# An antibody interface on a bacteriocin immunity protein

A lysine supplies the only positively charged side chain in a patch of helix and loop on the bacteriocin immunity protein of *Lacticaseibacillus camelliae*. An antibody Fv directed at this patch was varied through successive candidates, each made from and compared with the best design so far, termed the reference. All structures and effects on binding were computed rather than measured.

Target sequence: MMSKDKAPNLLQQVDQLLADDATPAKEVAILQSAKADLTKHVYEPRVAADLQRQLSPLAARGQLSSAGVHFLSWLAASYHGWGQRGMGMTEL

Starting Fv: VH: EVQLQQSGPELVKPGASVKISCKTSGYTFTSYIIYWVKQSLGKSLEWIGGNDIRYDFKTYKQFFKGKATLTVDKSSSTAYMELRSLTSEDSAVYYCARNLSPDGFAMAFWGQGTSVTVSS VL: DIVMTQSQKFMSTSVGDRVSVTCKSSQNVYDDLAWYQQKPGQSPKALIYSASNRASGVPDHFTGSGSGTDFTLTISNVQSADLAEYFCQQTYSRHGTFGGGTKLEIK

Computed backbone of the complex, before any changes:
Amino acid sequence: MMSKDKAPNLLQQVDQLLADDATPAKEVAILQSAKADLTKHVYEPRVAADLQRQLSPLAARGQLSSAGVHFLSWLAASYHGWGQRGMGMTEL
Amino acid sequence: EVQLQQSGPELVKPGASVKISCKTSGYTFTSYIIYWVKQSLGKSLEWIGGNDIRYDFKTYKQFFKGKATLTVDKSSSTAYMELRSLTSEDSAVYYCARNLSPDGFAMAFWGQGTSVTVSS
Amino acid sequence: DIVMTQSQKFMSTSVGDRVSVTCKSSQNVYDDLAWYQQKPGQSPKALIYSASNRASGVPDHFTGSGSGTDFTLTISNVQSADLAEYFCQQTYSRHGTFGGGTKLEIK
Repeated sequence: MMSKDKAPNLLQQVDQLLADDATPAKEVAILQSAKADLTKHVYEPRVAADLQRQLSPLAARGQLSSAGVHFLSWLAASYHGWGQRGMGMTEL
Repeated sequence: EVQLQQSGPELVKPGASVKISCKTSGYTFTSYIIYWVKQSLGKSLEWIGGNDIRYDFKTYKQFFKGKATLTVDKSSSTAYMELRSLTSEDSAVYYCARNLSPDGFAMAFWGQGTSVTVSS
Repeated sequence: DIVMTQSQKFMSTSVGDRVSVTCKSSQNVYDDLAWYQQKPGQSPKALIYSASNRASGVPDHFTGSGSGTDFTLTISNVQSADLAEYFCQQTYSRHGTFGGGTKLEIK
């Protein structure tokens, strides 16, 4: 099992969600913006921070899909410390 | 003023193809989504597909995959839908519509409709 | 796909009445619901988005309410110009599906 699919690869995660027809329209729009940035080689931790900032309000309102919740958790685990000052929930 | 102007009526034979145009004005064409909707006589509205022109990202309802093809010409701010292998079941009025805002997906602006009649 | 059901195909009313058009989704769509009006011979026109927000230029006698799976378009003080077919649409999924429509007839 030499696959890199489990390694932190933000573009791969974004592409998997975009290919899933169950991904809701609001999440698709957020993911497409992220894909465009990643394709232009924007610094990955910045894109991850932008994704977290855009997806967290949907989660707070209970409107984030199951796959979106999993992805948001994966982002937090994979990019821990990169946006620590920007995480917002525990820092004043 | 936002306007969506569609091409005129089409009368075609079974098996033919048609390409419906949707010429837009009054907004930044490349910042929005163009949707396409089918309405058969006396029937409800059917969502066909959408093209998010920002990213050339197309989504089709499963039934319309292989039937409809969405394209754009950014230089003329015009969206197109091609329908192929036409049958009498494809006879309908077809609409283009633009979304409300970059993150709002209601169809806020509509074209006038294009009647397609497939007759033997 | 998310199925949108408008159980009443026809409704008949009189000028001045209050009518409610209902729409039910097969799953939770939160507040991602739009209402459209289609007058005879015309294109659909957006009335309501996000379940309860009136589109620009829509008279305030149109009111949207509901969330989740059950939605209502209320037309208070019905006018002759309200003769139309009314459609709901969920905008939650990327395949925004429409209800079957409700034709409002004015006696």

Numbering is sequential along each chain, and residues not assigned to an antibody chain belong to the target.

In the starting model, light-chain Asp32 formed a salt bridge with Lys26, while heavy-chain Phe105 lay against Lys26 and Ala25. Heavy-chain Tyr55 and Phe57 covered the helix from Val28 to Ala36. Light-chain Tyr92, Arg94 and His95 met the stretch from Leu18 to Ala25, and light-chain Tyr30 reached a separate loop at Gly62 and Gln63.

## Charged residues of the light chain

What light-chain D32N/R94T produced was far weaker predicted binding. No reliable pose emerged. Asparagine lacks the charge that paired Asp32 with Lys26, and threonine is probably too short to replace Arg94, which had touched Val28 and hydrogen-bonded to the backbone of Leu18 and Asp20.

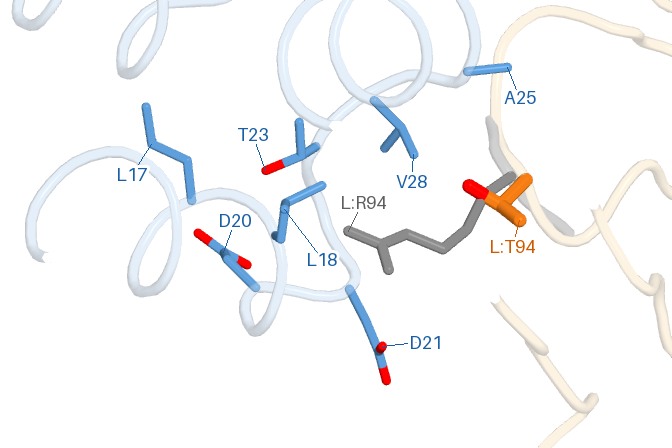
Light-chain R94T is laid onto the earlier pose near Leu18, Asp20 and Val28, with the old side chain gray, the new one orange and target residues blue. Throughout, dashed lines are the polar contacts of just the one model drawn; the description keeps to bonds found in a majority of the models.

With heavy-chain F57Y/light-chain R94K, the modelled binder appeared to bind much less tightly. Its placement was again uncertain. Lysine retains the charge of arginine but lacks the guanidinium group that can bridge several backbone carbonyls. However, the hydroxyl added to Phe57, which had rested on Val28 and Gln32, could also have been responsible.

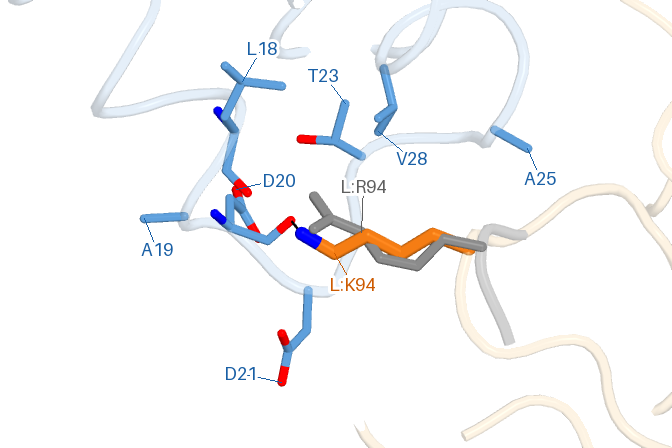
Light-chain R94K is shown near Leu18, Asp20, Asp21 and Val28.

## The periphery and CDR-L3

Heavy-chain S31D/light-chain A55F made for a better predicted binder, which became the reference. Neither position touched the target consistently before or after mutation, so the contacts did not explain the gain.

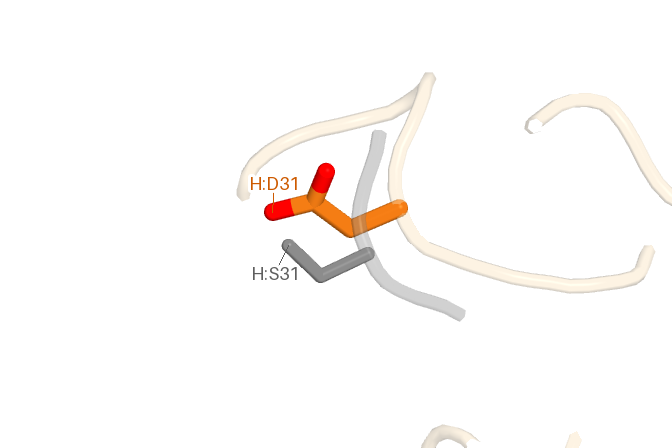
Heavy-chain S31D is shown, with no target residue close enough to be drawn.

Should light-chain D31S/Y92S be adopted, the model indicated, the target would be held far more weakly. Position 31 had no steady contact in either form. Ser92 kept the backbone hydrogen bond to Ala25 but lost the packing of tyrosine on Pro24, and light-chain Tyr30 no longer leaned on Gly62. Aromatic rings stack well on proline, which made the missing ring a plausible cause.

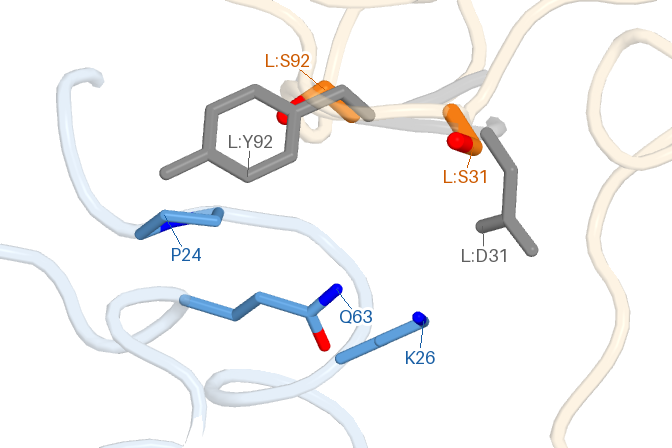
Light-chain D31S/Y92S is shown with Pro24, Lys26 and Gln63.

When heavy-chain G104S/light-chain G96S was made, predicted binding was better, and this candidate became the reference, retaining the earlier pair of mutations. Neither site contacted the target steadily as glycine or serine. Replacing glycine restricts the backbone and may have steadied the CDR3 loops, although the contacts did not establish this. Light-chain Tyr30 lost its packing on Gly62 here too, suggesting that this contact was dispensable.

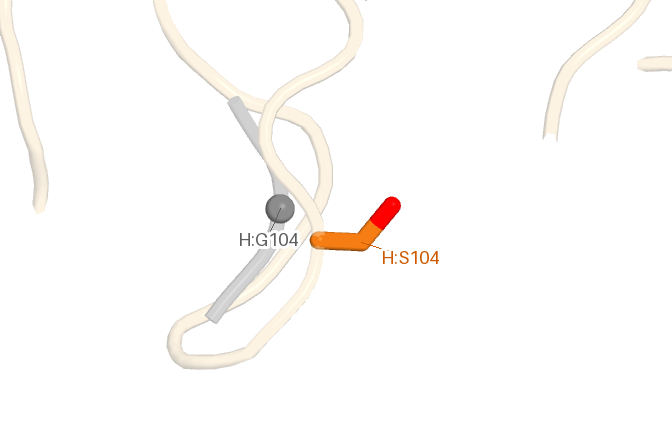
Heavy-chain G104S is shown, with no target residue within drawing range.

What light-chain Y92Q/R94Q yielded was much weaker computed binding. The complex could not be placed with confidence. In the reference, Tyr92 covered Pro24, and Arg94 lay along Asp21 and Val28 while bonding to the target backbone. Glutamine can donate hydrogen bonds but offers neither a ring nor a positive charge.

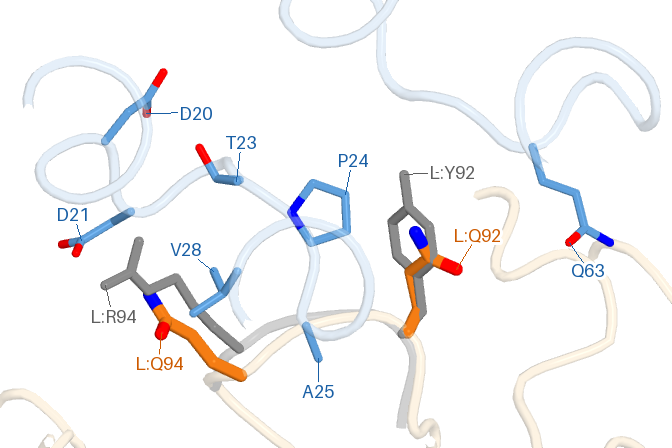
Light-chain Y92Q/R94Q is laid onto the earlier pose near Asp21, Pro24 and Val28.

## CDR-L1 and its neighbours

With light-chain D32S/S93T, the binder appeared in the prediction to bind less tightly. Position 93 only grazed Ala25 as either residue, whereas Ser32 gave up the salt bridge to Lys26 and made no steady contact in its place. Loss of the charge pair was the likelier explanation.

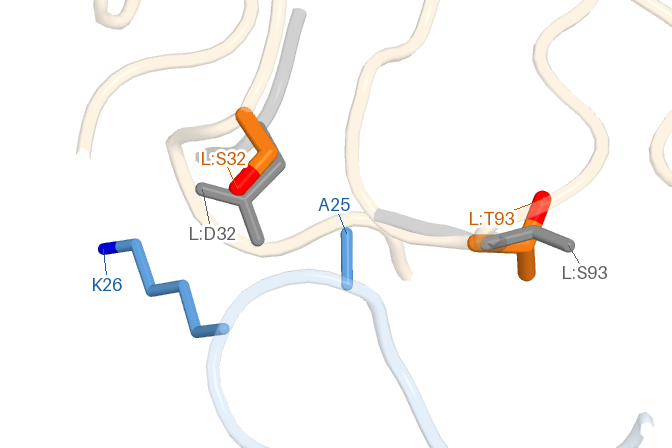
Light-chain D32S/S93T is shown beside Ala25 and Lys26.

Light-chain Y30L/Y92I made for a far worse binder in the model. No dependable pose remained. The tyrosines had rested on Gln63 and Pro24, respectively, and branched aliphatic side chains may have been poor substitutes for their flat faces.

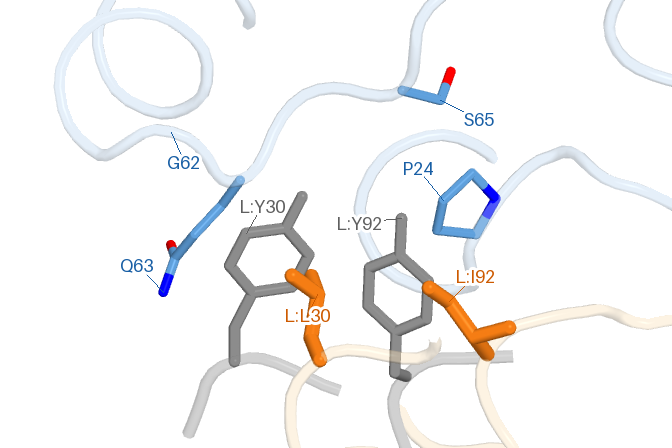
Light-chain Y30L/Y92I is shown with Pro24, Gly62 and Gln63.

## CDR-H2 and CDR-L3

Were heavy-chain Y55L/F57I adopted, the target would be expected to be held much more weakly. Leu55 still met Gln32 and Ser33 but no longer reached Ala36, and Ile57 kept Gln32 but lost Val28. Light-chain His95 also parted from Asp21. The smaller side chains covered less of the helix, suggesting that hydrophobicity without the breadth of a ring was insufficient.

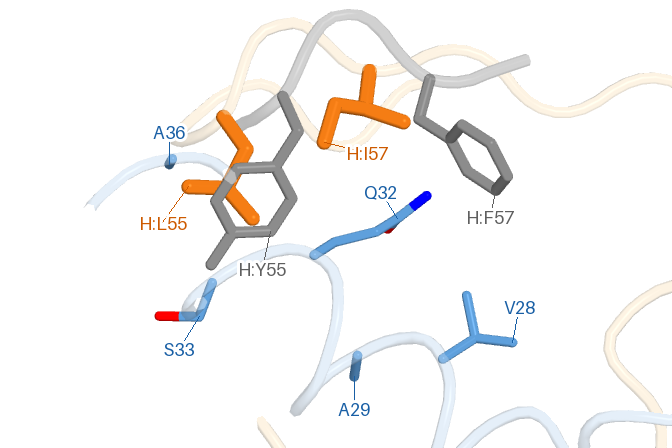
Heavy-chain Y55L/F57I is shown against Val28, Gln32, Ser33 and Ala36.

When light-chain Y92N/R94P was introduced, predicted binding was far poorer. The pose was unresolved. Asparagine offers little surface to Pro24, while proline cannot donate the hydrogen bonds that Arg94 made to Leu18 and Asp20 and may also distort the loop.

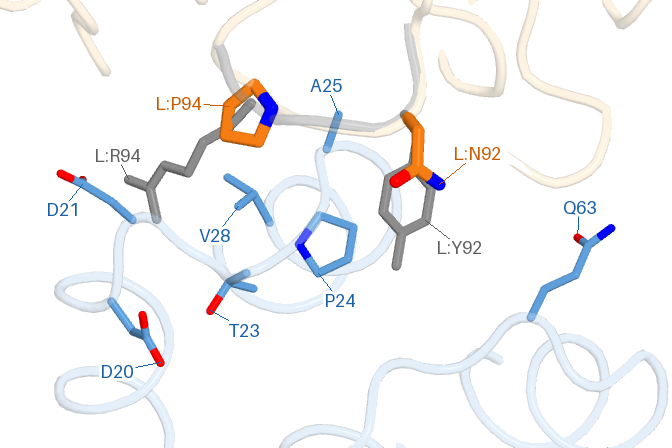
Light-chain Y92N/R94P is laid onto the earlier pose near Asp20, Pro24 and Val28.

What heavy-chain D52N/light-chain R94E gave was far weaker modelled binding. Several contacts were nevertheless gained. Heavy-chain Asn52 packed against and hydrogen-bonded to Gln32, where aspartate had made no steady contact, and light-chain His95 bonded to Asp21. Heavy-chain Phe57 exchanged Val28 for Leu18.

Light-chain Glu94 kept Val28 and formed a backbone hydrogen bond with Thr23, but lost the bonds to Leu18 and Asp20 and the packing on Asp21. A carboxylate near this acidic loop was probably unfavourable enough to outweigh the additions.

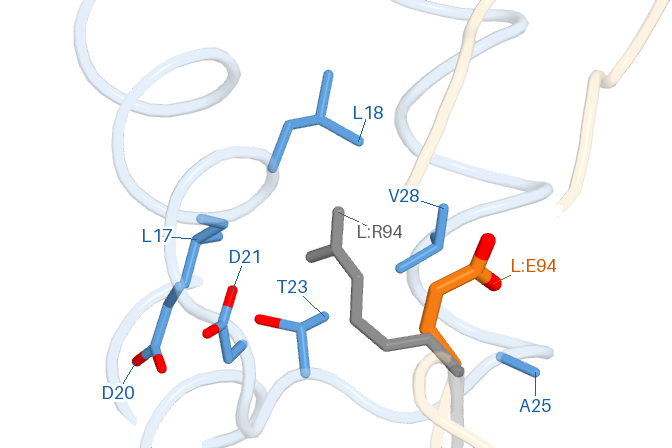
Light-chain R94E is shown near Leu18, Asp20, Asp21, Thr23 and Val28.

## CDR-H3 and the light chain around Lys26

With heavy-chain F105K/light-chain D31L, the binder was predicted to bind much less tightly. No credible placement was found. In the reference, Phe105 lay across Ala25, Lys26 and Ala29, and light-chain Asp31 just brushed Lys26. Adding a positive charge and removing a negative one near that lysine may both have been costly.

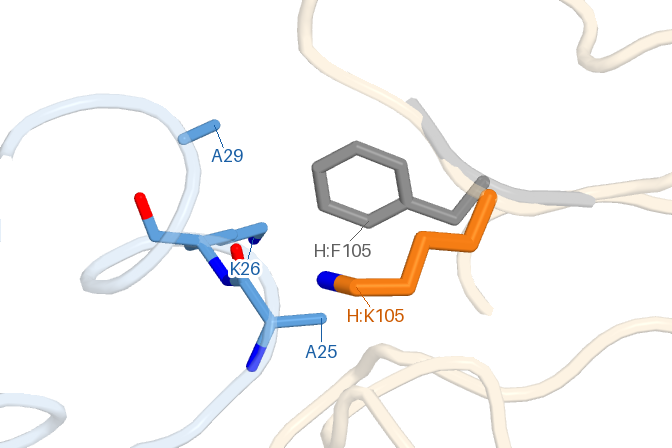
Heavy-chain F105K is laid onto the earlier pose beside Ala25, Lys26 and Ala29.

Light-chain Y30L/Y92L made for a much worse predicted binder. The Fv adopted a different pose, in which Leu30 had no steady contact and Leu92 met Gln63, abandoning Pro24 and the backbone bond to Ala25. The tyrosines may therefore have helped to set the orientation of the antibody.

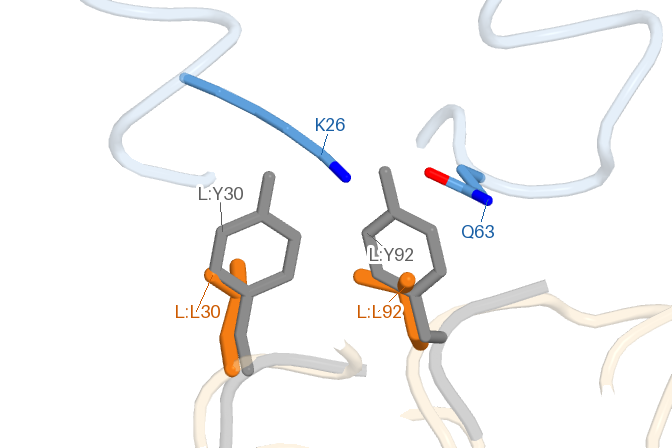
Light-chain Y30L/Y92L is shown near Lys26 and Gln63, with the old binder laid onto the new pose.

Should heavy-chain F105E/light-chain D32L be adopted, the calculation suggested, the target would be held more weakly. The salt bridge to Lys26 passed to heavy-chain Glu105, which kept Ala25 but lost Ala29, while light-chain Leu32 packed against the lysine. Heavy-chain Asp103 gained a hydrogen bond to Lys26 involving the backbone, light-chain Asp31 bonded to Gln63, and light-chain Tyr30 regained Gly62. Swapping the nonpolar and acidic partners of Lys26 thus preserved a charge pair, but apparently fitted less well.

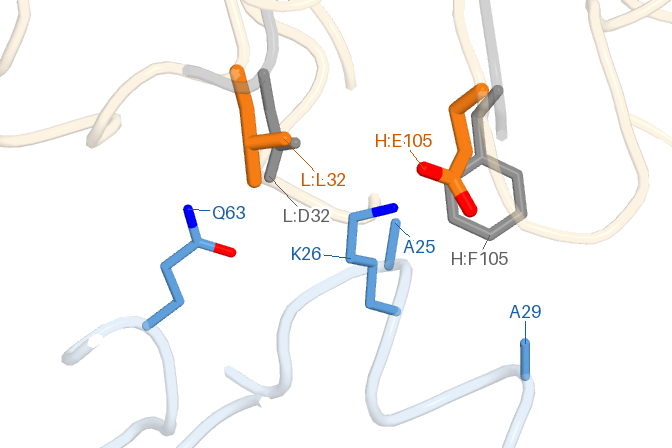
Heavy-chain F105E/light-chain D32L is shown with Ala25, Lys26, Ala29 and Gln63.

When heavy-chain F105W/light-chain S93R was made, computed binding was far poorer. Trp105 retained Ala25 and Lys26 but not Ala29. Light-chain Arg93 packed on Ala22 and bonded to its backbone, whereas serine had only skimmed Ala25. Heavy-chain Phe57 lost Val28 and light-chain Arg94 lost Asp21, so the added bulk at either site may have displaced neighbouring contacts.

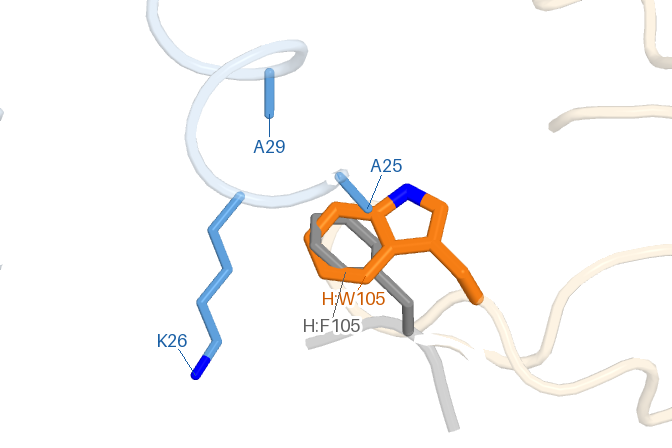
Heavy-chain F105W is shown against Ala25, Lys26 and Ala29.

What heavy-chain F105Y/light-chain Y30E produced was far weaker predicted binding. The model settled on no reliable pose. A hydroxyl may have suited the alanine-lined surface beneath Phe105 poorly, but glutamate also removed the ring that rested on Gln63, and the two effects could not be separated.

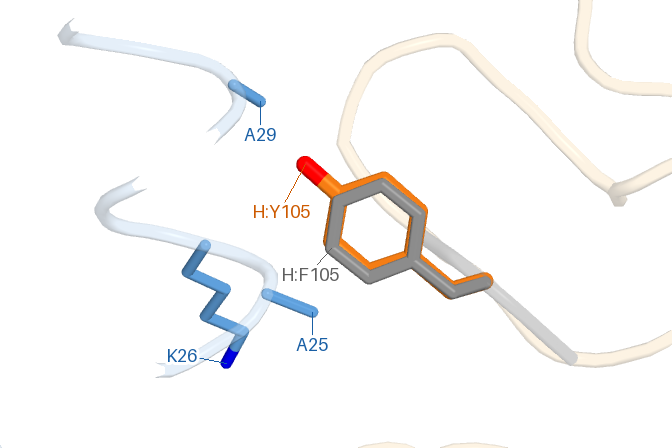
Heavy-chain F105Y is laid onto the earlier pose near Ala25, Lys26 and Ala29.

## What the target asks of a binder

The best design carried heavy-chain S31D/G104S and light-chain A55F/G96S. It was predicted to bind far better than the starting Fv, with moderate confidence in the modelled interface.

Final Fv: VH: EVQLQQSGPELVKPGASVKISCKTSGYTFTDYIIYWVKQSLGKSLEWIGGNDIRYDFKTYKQFFKGKATLTVDKSSSTAYMELRSLTSEDSAVYYCARNLSPDSFAMAFWGQGTSVTVSS VL: DIVMTQSQKFMSTSVGDRVSVTCKSSQNVYDDLAWYQQKPGQSPKALIYSASNRFSGVPDHFTGSGSGTDFTLTISNVQSADLAEYFCQQTYSRHSTFGGGTKLEIK

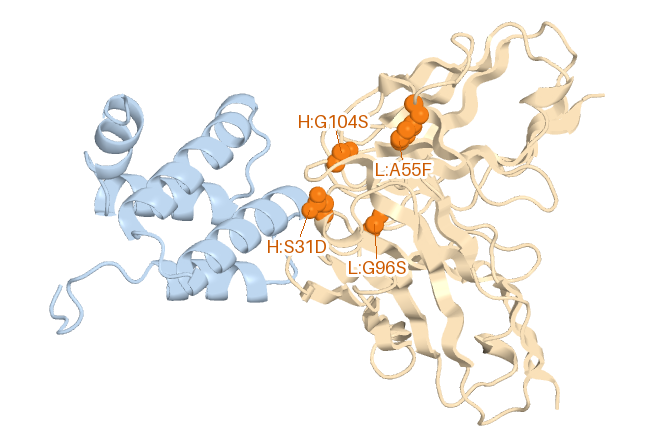
The final complex is shown with the target pale blue, the binder pale orange and the side chains that differ from the start as orange spheres.

Because mutations came in pairs, the requirements of individual positions remained inferences. On the heavy chain, the predictions favoured aromatic cover of the helix: Tyr55 over Gln32, Ser33 and Ala36, Phe57 over Val28 and Gln32, and Phe105 over Ala25, Lys26 and Ala29. On the light chain, they favoured an acidic Asp32 opposite Lys26, the rings of Tyr92 on Pro24 and Tyr30 on Gln63, and Arg94 bonding to the backbone of Leu18 and Asp20, with His95 alongside at Asp21.

The predictions argued against trading these rings for aliphatic or polar side chains, charging or enlarging heavy-chain position 105, neutralising light-chain Asp32, or replacing light-chain Arg94, even with lysine. New hydrogen bonds did not compensate for such changes. The favoured design kept all the principal contact residues and differed only at positions that did not steadily touch the target.